# Mutating a minibinder against bacterial ACR

Target, the bacterial protein ACR: MKLINITNGAVLANMVQIADDFKTRLKGLIGRGGLKSDEALIIRPCKSVHTCFMRFPIDVIFLNEDLYILRIIENIQPYRFSPIVAGSRMVIEMPAGRLAATLTGVGHRIKLL

Starting design, a 69-residue minibinder: DNFVDFSPEFLRAIIEAPGEIIRESLDEVMNAPSNDAAERLLKRLFRDKLEAKGADPAEIEIFLSYLSR

The site on ACR includes a helix bearing F22, K23, L26 and K27, a loop with V49, H50, C52 and F53, and a loop running from Y79 to P83. The binder has four helices and an N-terminal loop that lies along target F81. Every structure and outcome here is a model's prediction, with no experimental test behind it.

Each variant is compared with the working design, the best one so far. Mutations always refer to the binder.

## F3A/D5E/P18Y

Binder F3 rests against target I73 and R80 through P83, D5 grazes target R80, and P18 sits on target F53. Computed binding goes down, and the starting design stays.

A3 only brushes target F81 to P83, E5 finds no steady partner, and Y18 still lies on target F53. Losing the large side chain at position 3 is a plausible cause, though the three mutations cannot be separated.

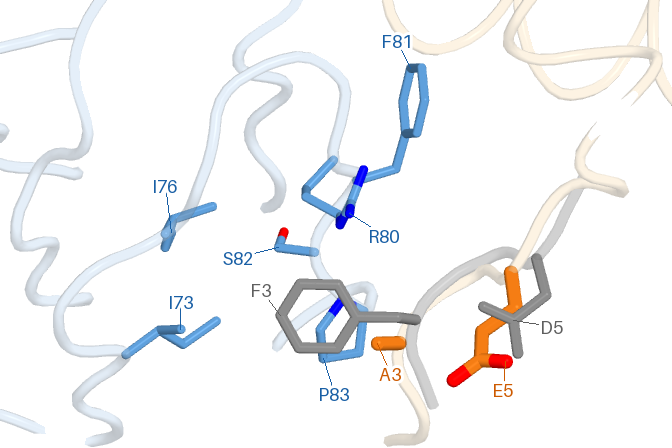
F3A and D5E near target I73, R80, F81 and P83, with old side chains in gray, new ones in orange and target residues in blue. Dashes in these pictures mark polar contacts in a single prediction; some don't hold up in repeat predictions, and the text doesn't count them.

## A32D/N35D/F46I/Y66D

The backbone of binder A32 hydrogen-bonds to target K23, while N35 touches target D21 and F22 and bonds to the K23 backbone. Binder F46 meets target F53, and Y66 covers target V49, H50 and F81 while bonding to the S82 backbone. The set is predicted to diminish binding sharply and is dropped.

The model cannot place this variant reliably, so its contacts are unknown. Removing two aromatic rings and adding acids, one where N35 adjoined target D21, could all contribute.

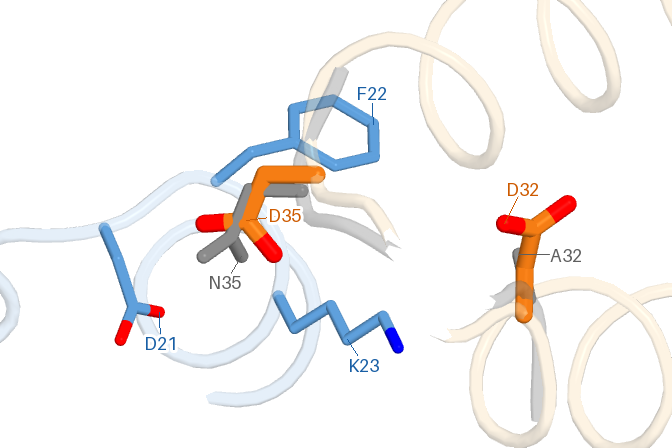
N35D and A32D beside target D21, F22 and K23.

## F3L

Binder F3, on target I73 and R80 through P83, now changes alone. Computed binding holds level, and F3 is retained.

L3 still reaches target I73, R80 and F81. A bulky aliphatic side chain apparently does here as well as a ring.

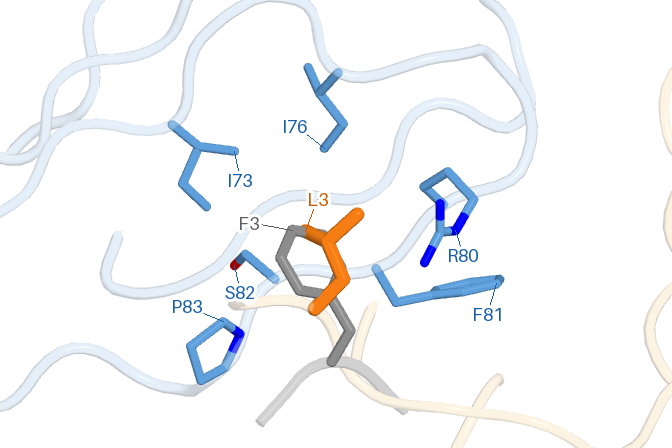
F3L among target I73, R80, F81, S82 and P83.

## F63M

In helix 4, binder F63 contacts target C52 and F81. Methionine leaves predicted binding about the same and is not adopted.

M63 keeps target F81, while binder I14 and P18 pick up target C52, which may compensate for the lost ring.

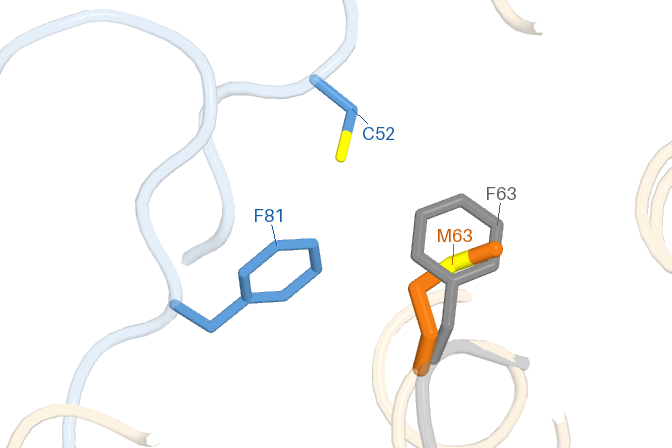
F63M next to target C52 and F81.

## F46Y

Binder F46 leans on target F53 from helix 3. With a hydroxyl added, computed binding hardly moves, so the working design is unchanged.

Y46 only skims target F53, and binder I22 loses that residue too, while binder M30 gains target L26. Close packing from position 46 seems dispensable in this setting.

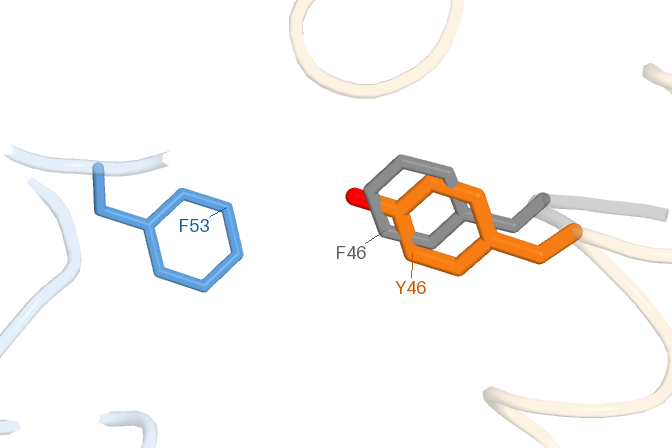
F46Y with target F53.

## I15V

Binder I15 lies against target Y79 and hydrogen-bonds to it through the backbone. No real change in binding is predicted, and isoleucine stays.

V15 preserves the packing without the hydrogen bond, suggesting that the bond contributes little.

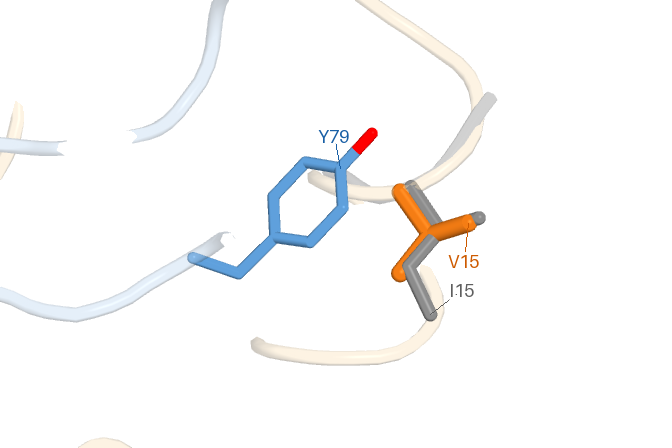
I15V against target Y79.

## R69L

The binder's last residue, R69, touches target I84 and makes a backbone hydrogen bond to target R25. Computed binding is essentially unchanged, and the mutation is left behind.

L69 gives up target I84 but keeps the bond, which needs no particular side chain. The arginine's charge appears to add little.

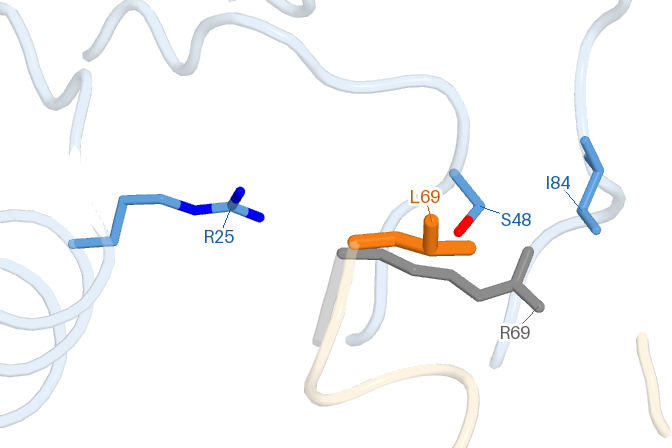
R69L near target R25, S48 and I84.

## V29A

Binder V29, in helix 2, is in only faint contact with target K23 and L26. The variant is predicted to bind much like the working design, which stands.

A29 is equally marginal. Nearby packing contacts are both gained and lost, perhaps cancelling out.

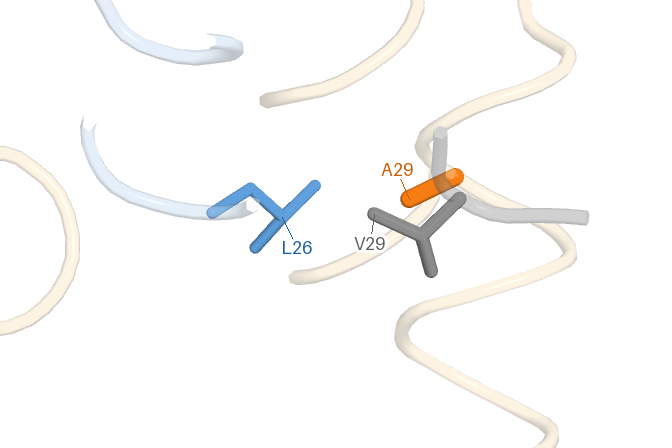
V29A opposite target L26.

## N2D/L42F/L45I

Binder N2 grazes target P83, L42 nestles against target F22 and L26, and L45 has no lasting target contact. Computed binding goes up, and all three mutations enter the working design.

D2 forms a salt bridge with target R71 and settles on P83. F42 spans target F22, L26 and F53, as binder I22 and F46 lose their hold on F53. I45 stays off the interface. Both the charge pair and the ring bridging two hydrophobic patches could help, but neither is tested alone.

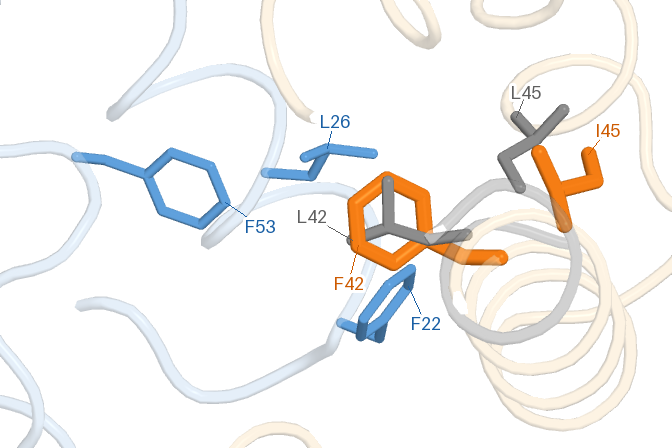
L42F and L45I, with target F22, L26 and F53.

## P18E

Binder P18, in helix 1, rests on target F53. Glutamate is predicted to boost binding and is carried forward.

E18 packs against target F53 and Y79 and hydrogen-bonds to both Y79 and the F53 backbone. Binder F46 regains target F53, although binder I14 loses target F81. Glutamate probably suits this spot because its methylenes can lie along the rings while its carboxylate reaches polar groups that proline's side chain cannot use.

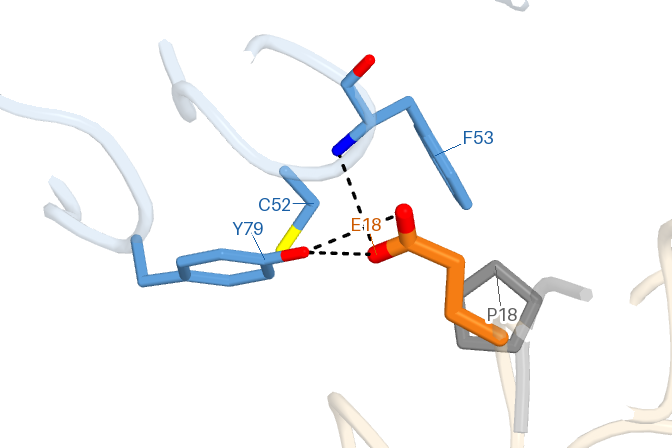
P18E among target C52, F53 and Y79.

## L50F

Binder L50, in helix 3, makes no steady contact with ACR. Computed binding goes up with phenylalanine, and F50 joins the working design.

F50 does not engage the target either, but binder I14 returns to target F81. The contacts do not readily explain the gain; altered packing within the binder is one possibility.

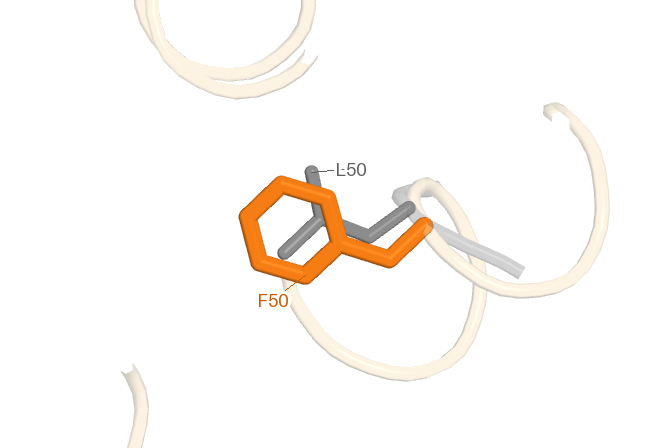
L50F, with no target residue near enough to be drawn.

## V4P/I15K/A38S

Binder V4 shares a main-chain hydrogen bond with target F81, I15 lies on target Y79, and A38 fits against target F22 and K23. Computed binding goes down steeply, and none of these is kept.

P4 touches target F81 but loses the hydrogen bond, as might be expected of a residue with no amide hydrogen. K15 and S38 keep the old partners with more polar side chains, and binder Y66 slips off target V49 and H50. The missing bond is a likely contributor, though it is not isolated.

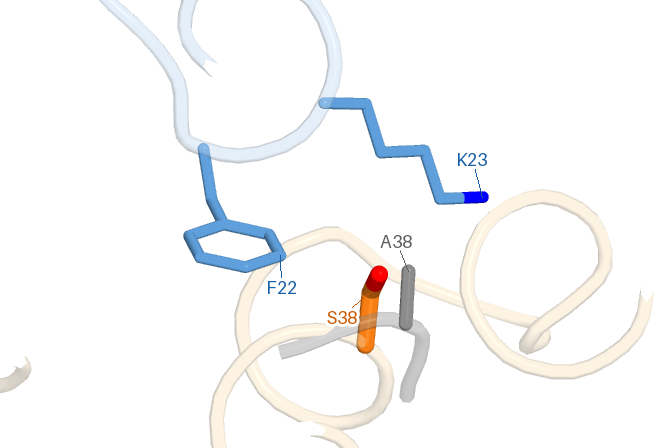
A38S facing target F22 and K23.

## I14L/I22M/A38Y

Binder I14 contacts target Y79 and F81, I22 just brushes target I30 and F53, and A38 sits by target F22 and K23. Together the mutations are predicted to diminish binding, so the working design stands.

L14 adds target C52, M22 packs against target I30 and F53, and Y38 keeps alanine's partners. However, binder N35 loses its bond to the target K23 backbone, and binder F3 and L26 also lose packing. The tyrosine may crowd the target helix; in any case, the added contacts do not make up for the cost.

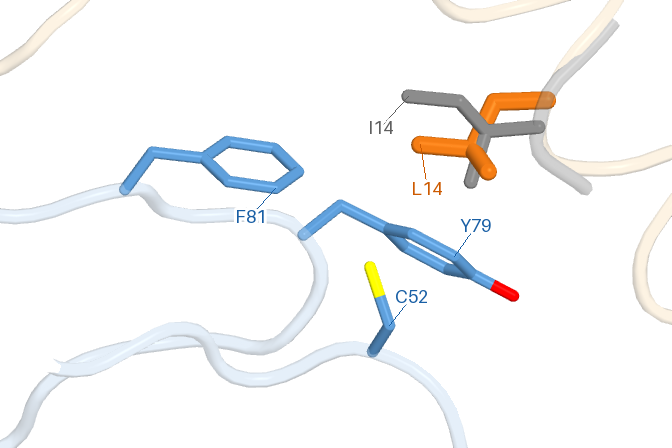
I14L near target C52, Y79 and F81.

## V4Y

Binder V4, whose backbone bonds to that of target F81, becomes tyrosine. Computed binding stays about where it was, and valine remains.

Y4 preserves the bond. Together with the proline variant, this suggests that the backbone matters more here than side-chain size.

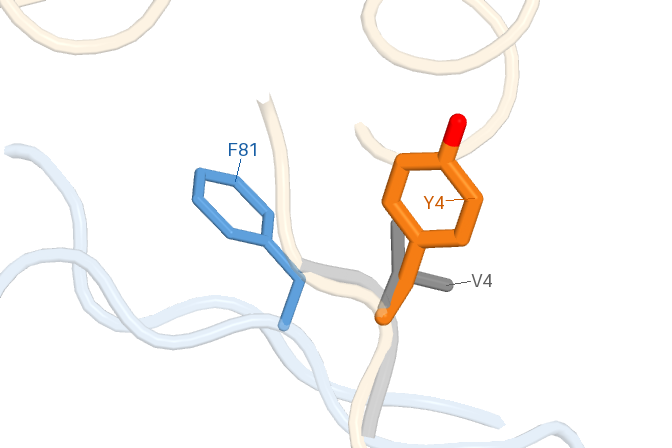
V4Y alongside target F81.

## L11P/I22S/V29K

All three original residues touch ACR only lightly: binder L11 at target Y79 and F81, I22 at target I30 and F53, and V29 at target F22, K23 and L26. A large drop in binding is predicted, and the set is discarded.

None of the new residues holds a steady target contact, and binder F3, L26 and M30 each lose some packing. Proline may disrupt helix 1, and the polar replacements may loosen the binder's core, so the damage could be largely indirect.

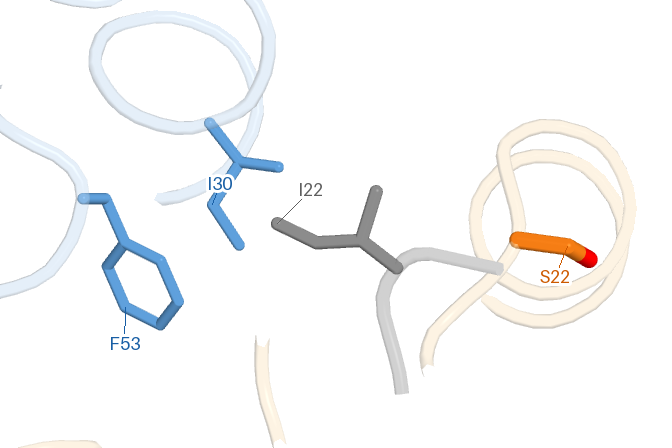
I22S with target I30 and F53.

## D5E/I22V/S25Q/R69F

In the working design, binder D5 grazes target R80, I22 skims target I30 and F53, S25 has no steady partner, and R69 only just reaches target C46. Computed binding goes up, and this variant becomes the working design.

E5 forms a salt bridge with target R80, while V22 and Q25 make no stable target contact. F69 lies against target A19 through F22, R25, and I43 through P45. This broad new contact is an attractive explanation, since a ring can pack on proline and on the aliphatic stems of arginines. Its share is unknown, however, and the salt bridge may also help, although D5E formed none in the first variant.

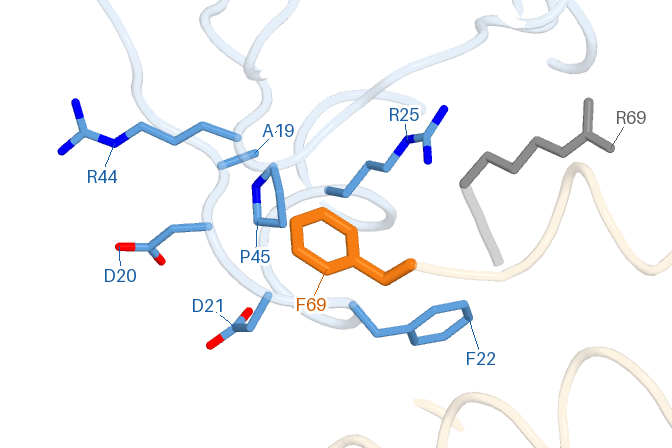
R69F amid target A19, D20, D21, F22, R25, R44 and P45, with the old binder laid onto the new pose.

## N35E/F42L/S68Q/F69K

Binder N35 touches target D21 and F22 and bonds to the K23 backbone, and F42 spans target F22, L26 and F53. The backbone of binder S68 bonds to target R25, and F69 occupies the patch around target P45. These mutations are predicted to diminish binding greatly and are not taken up.

E35 bonds to the backbone of target F22 and K23 but brings its negative charge close to target D21. L42 no longer reaches target F53, and Q68 loses the bond to target R25. K69 hydrogen-bonds to target R25 and S48 but gives up the ring's extensive packing. Repulsion and lost hydrophobic contact probably both contribute.

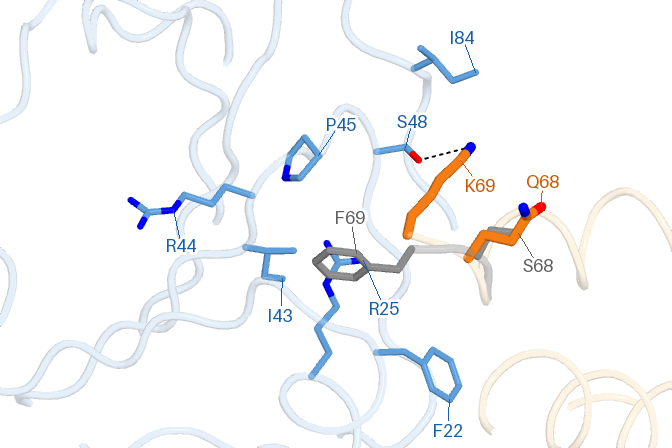
F69K and S68Q near target F22, R25, R44, P45 and S48.

## The final design

The best design overall: DDFVEFSPEFLRAIIEAEGEIVREQLDEVMNAPSNDAAERLFKRIFRDKFEAKGADPAEIEIFLSYLSF

It carries N2D/D5E/P18E/I22V/S25Q/L42F/L45I/L50F/R69F. Its computed binding is far above that of the starting design, and the interface is predicted with confidence.

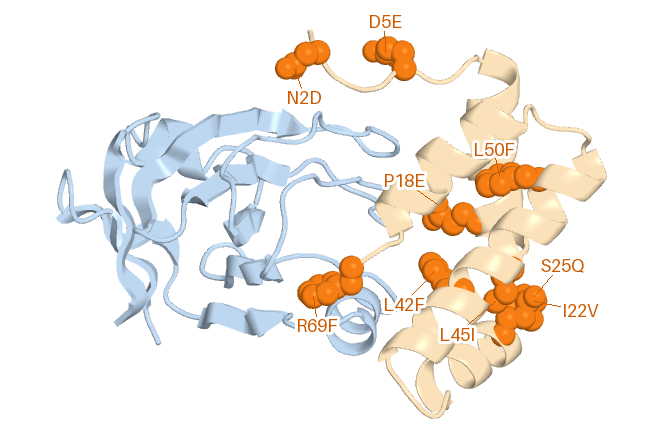
The whole final complex, with the target in pale blue, the binder in pale orange and side chains that differ from the start as orange spheres.

## What ACR wants from a binder

The predictions favor hydrophobic cover for the target's aromatic residues. Binder positions 3, 6, 14, 63 and 66 surround target F81; leucine serves as well as phenylalanine at 3, and methionine does at 63. Binder Y66 also bonds to the target S82 backbone, and isoleucine or valine at 15 covers target Y79. The favored design has phenylalanine at 42, across target F22, L26 and F53, and at 69, between target R25 and P45, though both arrive with other mutations. Binder F50 helps on its own, apparently indirectly.

Polar groups are favored where they have specific partners. Glutamate at binder position 18, bonding to target Y79 and the F53 backbone, is the best-isolated example. Acids at binder positions 1, 2 and 5 pair with target R80 and R71. Position 4 should keep its backbone bond to target F81, and N35 with a small A38 fits the start of the target's F22 helix.

The models argue for avoiding proline at binder positions 4 and 11, an acid at 35 beside target D21, and small or charged replacements for the large side chains at 3, 66 and 69. These warnings all come from combined mutations, so no single one is firmly established.